# Shaping a minibinder against an ArsR-type protein

An arginine stands out from a helix of our target, an HTH arsR-type domain-containing protein from Clostridia, offering a charged tip to pair with and a long stem to lean against.

Target sequence: MVFLKDDLKIEVCSCTKINKQNIEYVKENMLSEKTFMKLSELFKILGDYTRIKIIYSLSKKELCVCDISEVVQMSQSAISHQLRILKAARLVKFRREGKSVYYSLDDEHIDRLFNAGLEHVEHN

Starting binder, 89 residues: MEELLRRQRDLMREFGFPESDIRELTRAIRVFLSGREEDAEMKLDETADEVLARKGLSVDEIIRFYDTFDAIVDAGRAELEARRLRRRQ

Structure prediction before any mutation:
Amino acid sequence: MVFLKDDLKIEVCSCTKINKQNIEYVKENMLSEKTFMKLSELFKILGDYTRIKIIYSLSKKELCVCDISEVVQMSQSAISHQLRILKAARLVKFRREGKSVYYSLDDEHIDRLFNAGLEHVEHN
Amino acid sequence: MEELLRRQRDLMREFGFPESDIRELTRAIRVFLSGREEDAEMKLDETADEVLARKGLSVDEIIRFYDTFDAIVDAGRAELEARRLRRRQ
């Protein structure tokens, strides 16, 4: 949704002098370029409607492709496709049990990140 | 099928995979398509994982890789199922 111009007021900075003390503080606490790139890639992969539904589902239970397919209401082929991407990006992991393959989130940090985002977009 | 295999190899060249990795994945795909090995799809998936891990693709490249890879897997599954049904008739 695109907001009206008045809802997105833009202020032009008129200062002619930078605040060196603030700048030095921020630079001394800057992340490495590699870390910024990794963080950017993480948000890029999470920024997909289908992938975020899969992540949420797996935050609740360890599930096989059939279960995820039913929950998300997409074909098993489409779900398998997304799971391969998520696995390659190290957001999910799997284990085998007989003929079944079960997926779960790769670590607890993804769950916490998702819940923070959910709280932001929800006021319930 | 041969067109899909060509597309996958061309994509891997675009991403800078060494020819040895391309041959390794292509070989695993052909074993899967042969229908002669029980665990061929699992081994194919493992090969893809190893090849990608050695290269280190961006998110956009991972998505493009699996778009073409999964088209091959889906077509292969369909062909193998069709062969199985014909043999039962």

Every structure and binding outcome here is computed rather than measured.

That arginine is Arg84. The binder meets it with Glu41 and Asp45 from helix 3, and with Tyr66, Phe69 and Asp70 from helix 4.

## Around the target's Arg84 and His81

Is the D70S mutant predicted to improve on the starting design?

Prediction: Yes, greatly. The binder's Asp70 hydrogen-bonds to target His81 and forms a salt bridge with Arg84. Serine hydrogen-bonds to both, while binder Tyr66 gains a backbone hydrogen bond to His81 and binder Asp60 settles against target Lys44. A smaller polar side chain may let the helix seat better. We keep D70S.

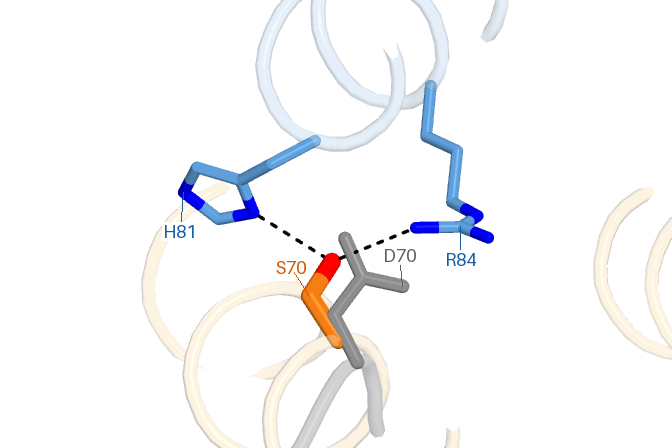
D70S beside target His81 and Arg84, with the old side chain gray, the new one orange and target residues blue. Only one of the repeated predictions is pictured each time, with dashes for its possible hydrogen bonds; some don't hold up in repeat predictions, and the text doesn't count them.

Is M42I+D60L+F69Y beneficial, detrimental or neutral?

Prediction: Strongly detrimental. Binder positions 42 and 69 still touch target Arg96 and Arg84, respectively. Leucine, however, gives up Asp60's salt bridge to target Lys44, and binder Val59 loses that lysine too. The missing charge pair is a plausible cause, though the swaps are not tested separately.

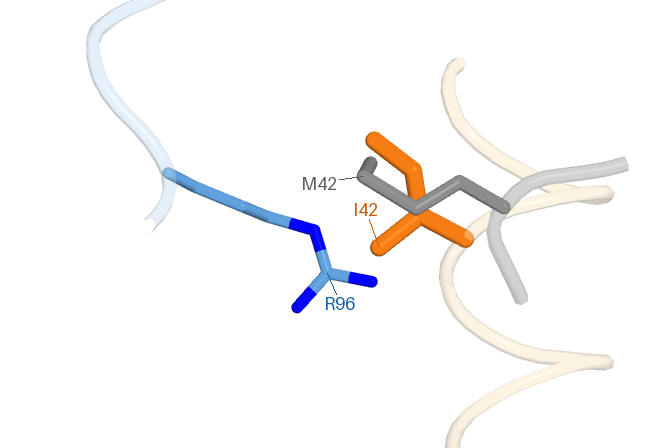
M42I beside target Arg96.

Would Y66H+D74E+R77N help or hurt the interaction?

Prediction: Hurt, badly. Histidine still rests on target Arg84 and Ile85, but binder positions 66 and 70 both lose their hydrogen bonds to target His81, and binder Val59 leaves target Lys44. Glu74, like the aspartate before it, only grazes target Ser77. Asn77 removes a positive charge near Arg84, which apparently cannot offset the losses.

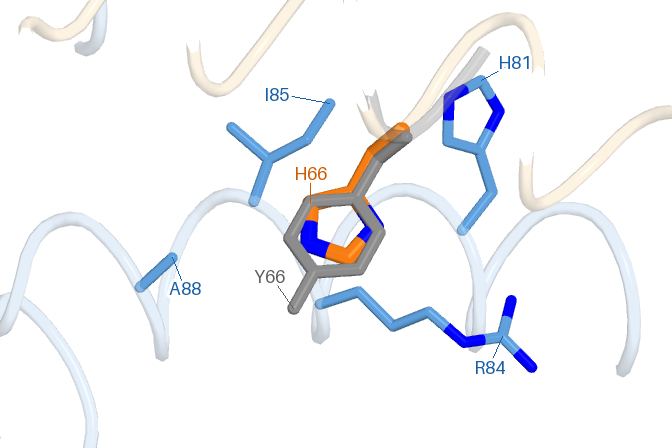
Y66H among target His81, Arg84, Ile85 and Ala88.

## Along the binder's helix 4

Does D60S+V73E weaken or strengthen the binder's grip?

Prediction: It weakens it sharply. Binder Asp60 pairs with target Lys44, and Val73 just brushes target Arg84. The mutant cannot be placed reliably, so its contacts are unknown, but a neutral serine could not preserve the salt bridge.

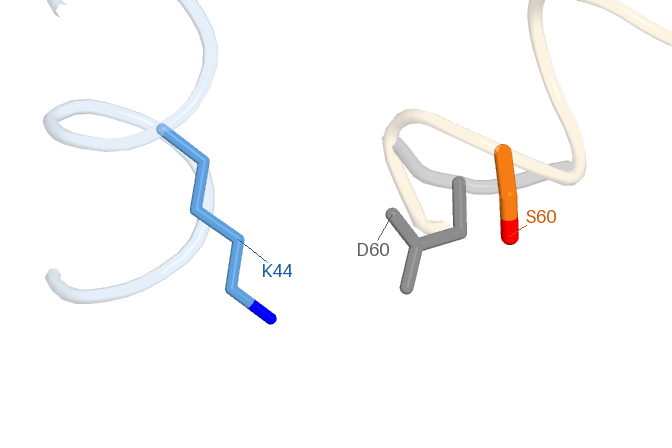
D60S beside target Lys44.

Does Y66W improve on the best design so far?

Prediction: No, it is a long step backward. The binder's tyrosine lies against target Arg84 and Ile85, with a backbone hydrogen bond to His81. This swap alone leaves the binding arrangement uncertain, suggesting that tryptophan's larger double ring fits the space poorly.

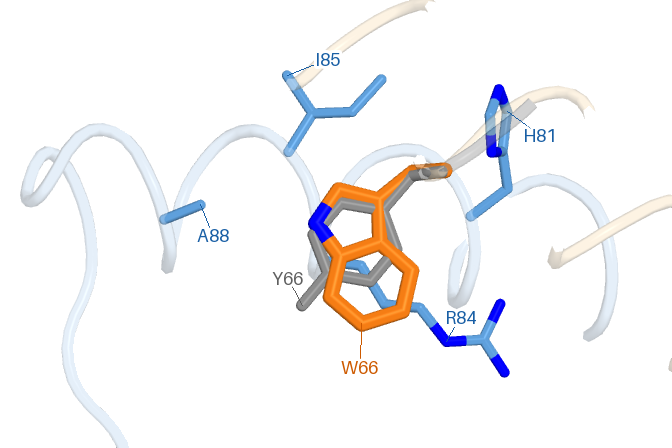
Y66W among target His81, Arg84, Ile85 and Ala88.

Which label suits D60N+Y66K+R77K: beneficial, detrimental or neutral?

Prediction: Detrimental, by a wide margin. The swaps remove the charge that pairs with target Lys44, replace the ring on target Arg84 with a positive side chain, and leave binder position 77 positive. No dependable complex emerges, perhaps because the added positive charge suits this basic surface poorly.

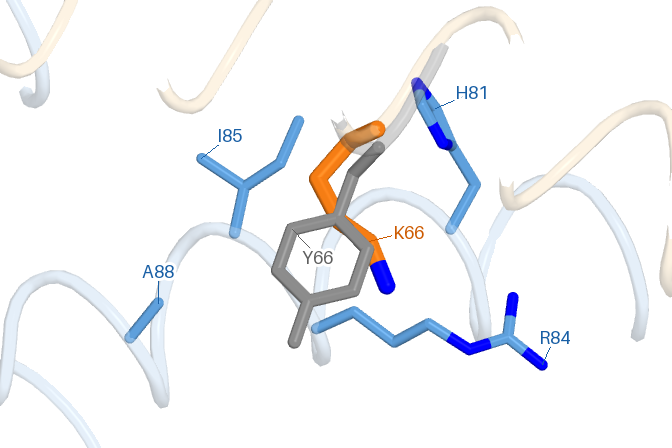
Y66K, laid onto the earlier design's pose, among target His81, Arg84, Ile85 and Ala88.

## The binder's helix 3 and Val59

Would D45T+V59W help or hurt?

Prediction: Hurt, severely. Binder Asp45 forms a salt bridge with target Arg84, while Val59 nestles against the target's Glu41, Lys44 and Ile45. The mutant's position is unresolved. Lost charge, added bulk or both could be responsible.

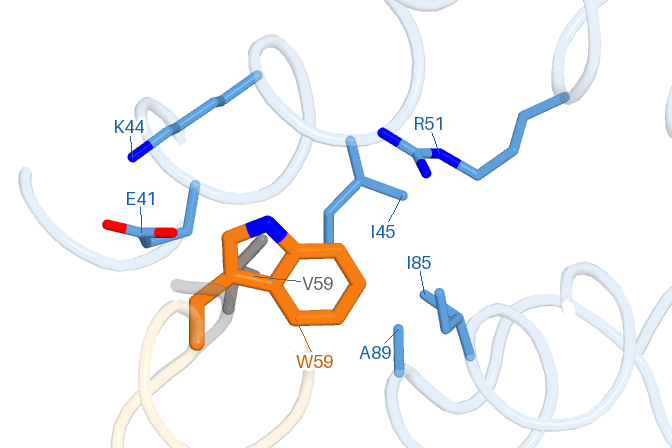
V59W with nearby target residues, including Glu41, Lys44 and Ile45.

Does D45Y+V59F tighten or loosen the binder's hold?

Prediction: It loosens it greatly. Aromatic rings replace the same acid and compact valine, and again there is no trustworthy placement. Phenylalanine is hydrophobic like valine, so size may matter at position 59, but losing Asp45 could also explain the result.

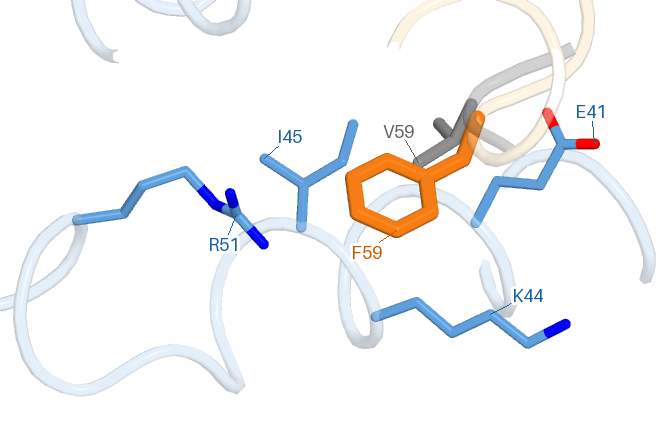
V59F among target Glu41, Lys44, Ile45 and Arg51.

Is D49W+V59R an improvement on the best design so far?

Prediction: No, it is a large setback. Tryptophan removes the acid paired with target Lys87, and arginine puts a long, positive side chain where valine touches target Lys44. Crowding and repulsion are plausible, although the modelled complex is too uncertain to show either.

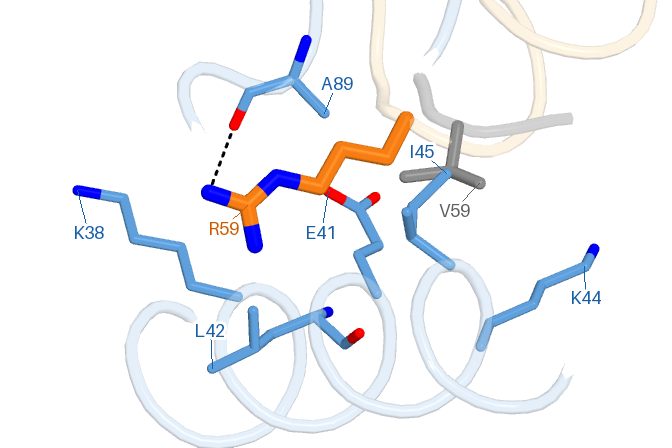
V59R with nearby target residues, including Glu41, Lys44 and Ile45.

Should we call D49L+F69Y beneficial, detrimental or neutral?

Prediction: Beneficial. Leu49 gives up the salt bridge to target Lys87 but still touches that residue, and now reaches target Ala88 and Phe94. Tyr69 leans on target Arg84 as phenylalanine does. The wider nonpolar contact may explain the gain, though neither swap is tested alone. Both join D70S.

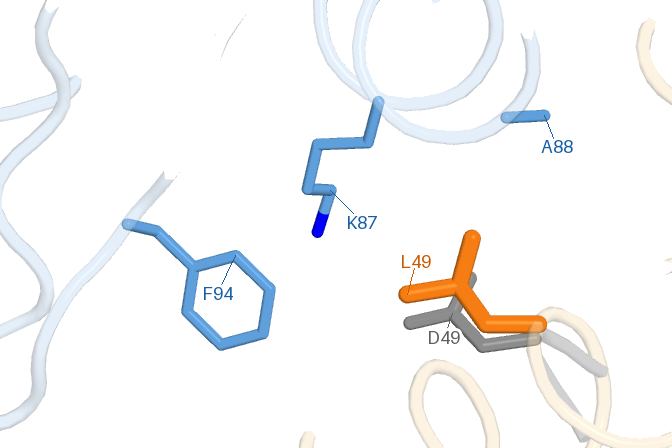
D49L beside target Lys87, Ala88 and Phe94.

Would M42I+V51I+L52V help or hurt the interaction?

Prediction: Help. Ile42 keeps methionine's contact with target Arg96 and adds target Val101, perhaps because its branched shape suits that strand surface. Before and after, binder position 51 has no lasting target contact and position 52 only skims target Ala88. Binder Asp39 gains a salt bridge to Arg96, while binder Asp74 loses a hydrogen bond to target Ser77. The credit belongs to the set, and we carry all three forward.

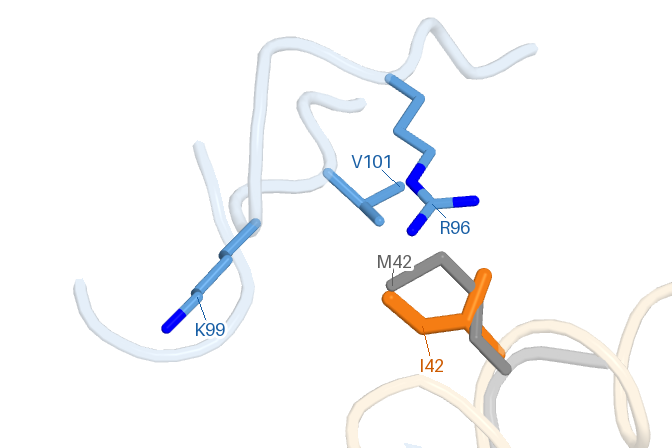
M42I beside target Arg96, Lys99 and Val101.

## The binder's helices 1, 2 and 4

Does I29L weaken or strengthen the grip?

Prediction: Neither, it is essentially unchanged. Neither side chain at this helix 2 position steadily touches the target, and the two are chemically alike. Isoleucine stays.

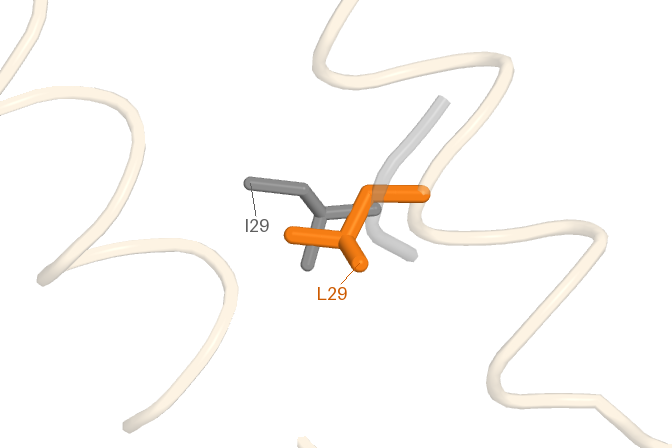
I29L, with no target residue near enough to draw.

Does Q8M+I29L improve on the best design so far?

Prediction: No, it is roughly equal. Position 8 in binder helix 1, like position 29, makes no regular target contact before or after, which probably explains the tie. Neither swap is kept.

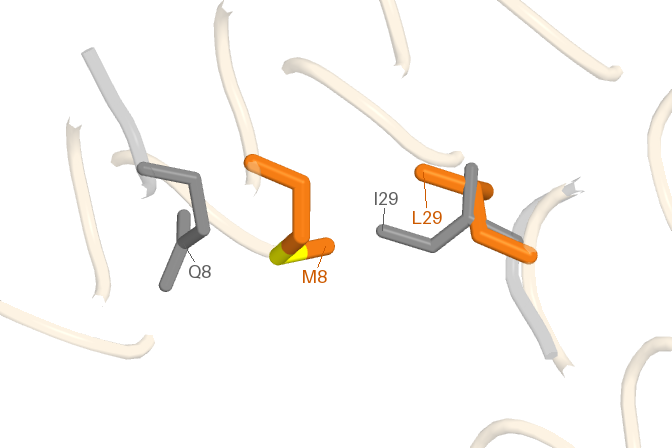
Q8M+I29L, with the old binder laid onto the new pose.

Is V59W+S70M+E81Y beneficial, detrimental or neutral?

Prediction: Highly detrimental. Larger side chains replace the valine against target Ile45 and the serine bonded to target His81 and Arg84. The binder's Glu81 has no steady target partner to lose. With no reliable picture of the mutant complex, we can only suspect crowding and lost hydrogen bonds.

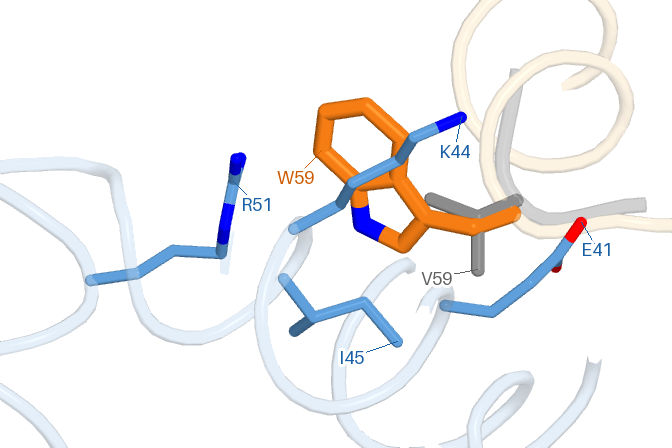
V59W among target Glu41, Lys44, Ile45 and Arg51.

Would F15H help or hurt?

Prediction: Neither, really. The ring in binder helix 1 becomes more polar, but neither version engages the target consistently, so the interface presumably feels little difference. Phenylalanine stays.

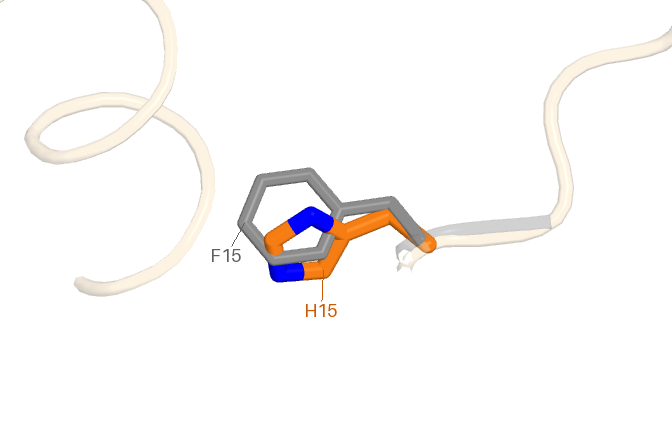
F15H, with no target residue near enough to draw.

Does V59R+D60G+I62W strengthen or weaken the binder's hold?

Prediction: It weakens it drastically. Binder Val59 and Asp60 meet target Lys44, while Ile62 rests on target Ile85 and Ala88. The mutant finds no convincing placement. Added bulk, a more positive charge and glycine's tendency to loosen helices could all contribute.

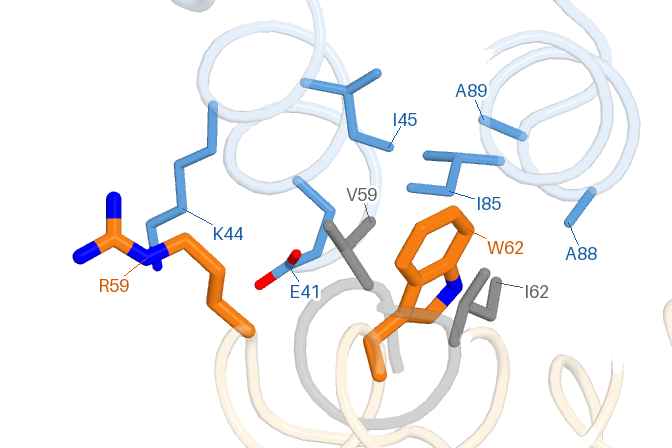
I62W and V59R with nearby target residues, including Lys44, Ile45, Ile85 and Ala88.

## The whole interface

The best design overall carries M42I+D49L+V51I+L52V+F69Y+D70S and is predicted to be far better than the start.

Final sequence: MEELLRRQRDLMREFGFPESDIRELTRAIRVFLSGREEDAEIKLDETALEIVARKGLSVDEIIRFYDTYSAIVDAGRAELEARRLRRRQ

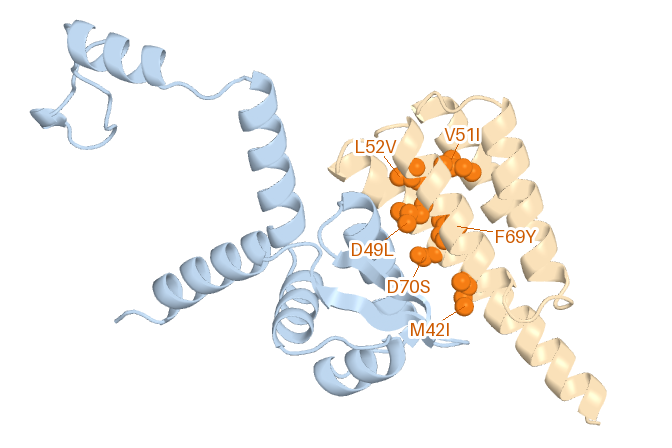
The final complex, with the target pale blue, the binder pale orange and side chains that differ from the start as orange spheres.

What does this target want from a binder? Around its Arg84 and His81, the predictions favor a small hydrogen-bonding serine at binder position 70 over aspartate, and tyrosine at 66 over tryptophan. Both preferences rest on single swaps. The favored design also pairs binder Glu41 and Asp45 with Arg84, lays an aromatic ring at 69 against it, and hydrogen-bonds Asp67 to His81.

On the flanks, where the evidence comes from combined swaps, the predictions favor branched hydrophobic side chains: Ile42 against target Arg96 and Val101, Leu49 against target Lys87, Ala88 and Phe94, Val59 against target Ile45, and Ile62 against target Ile85. They also favor an acid at 60 facing target Lys44. Mutants that put bulky or positive residues at 59, replace Tyr66, or remove the acid at 45 or 60 are all predicted to fare much worse, making those the changes to avoid.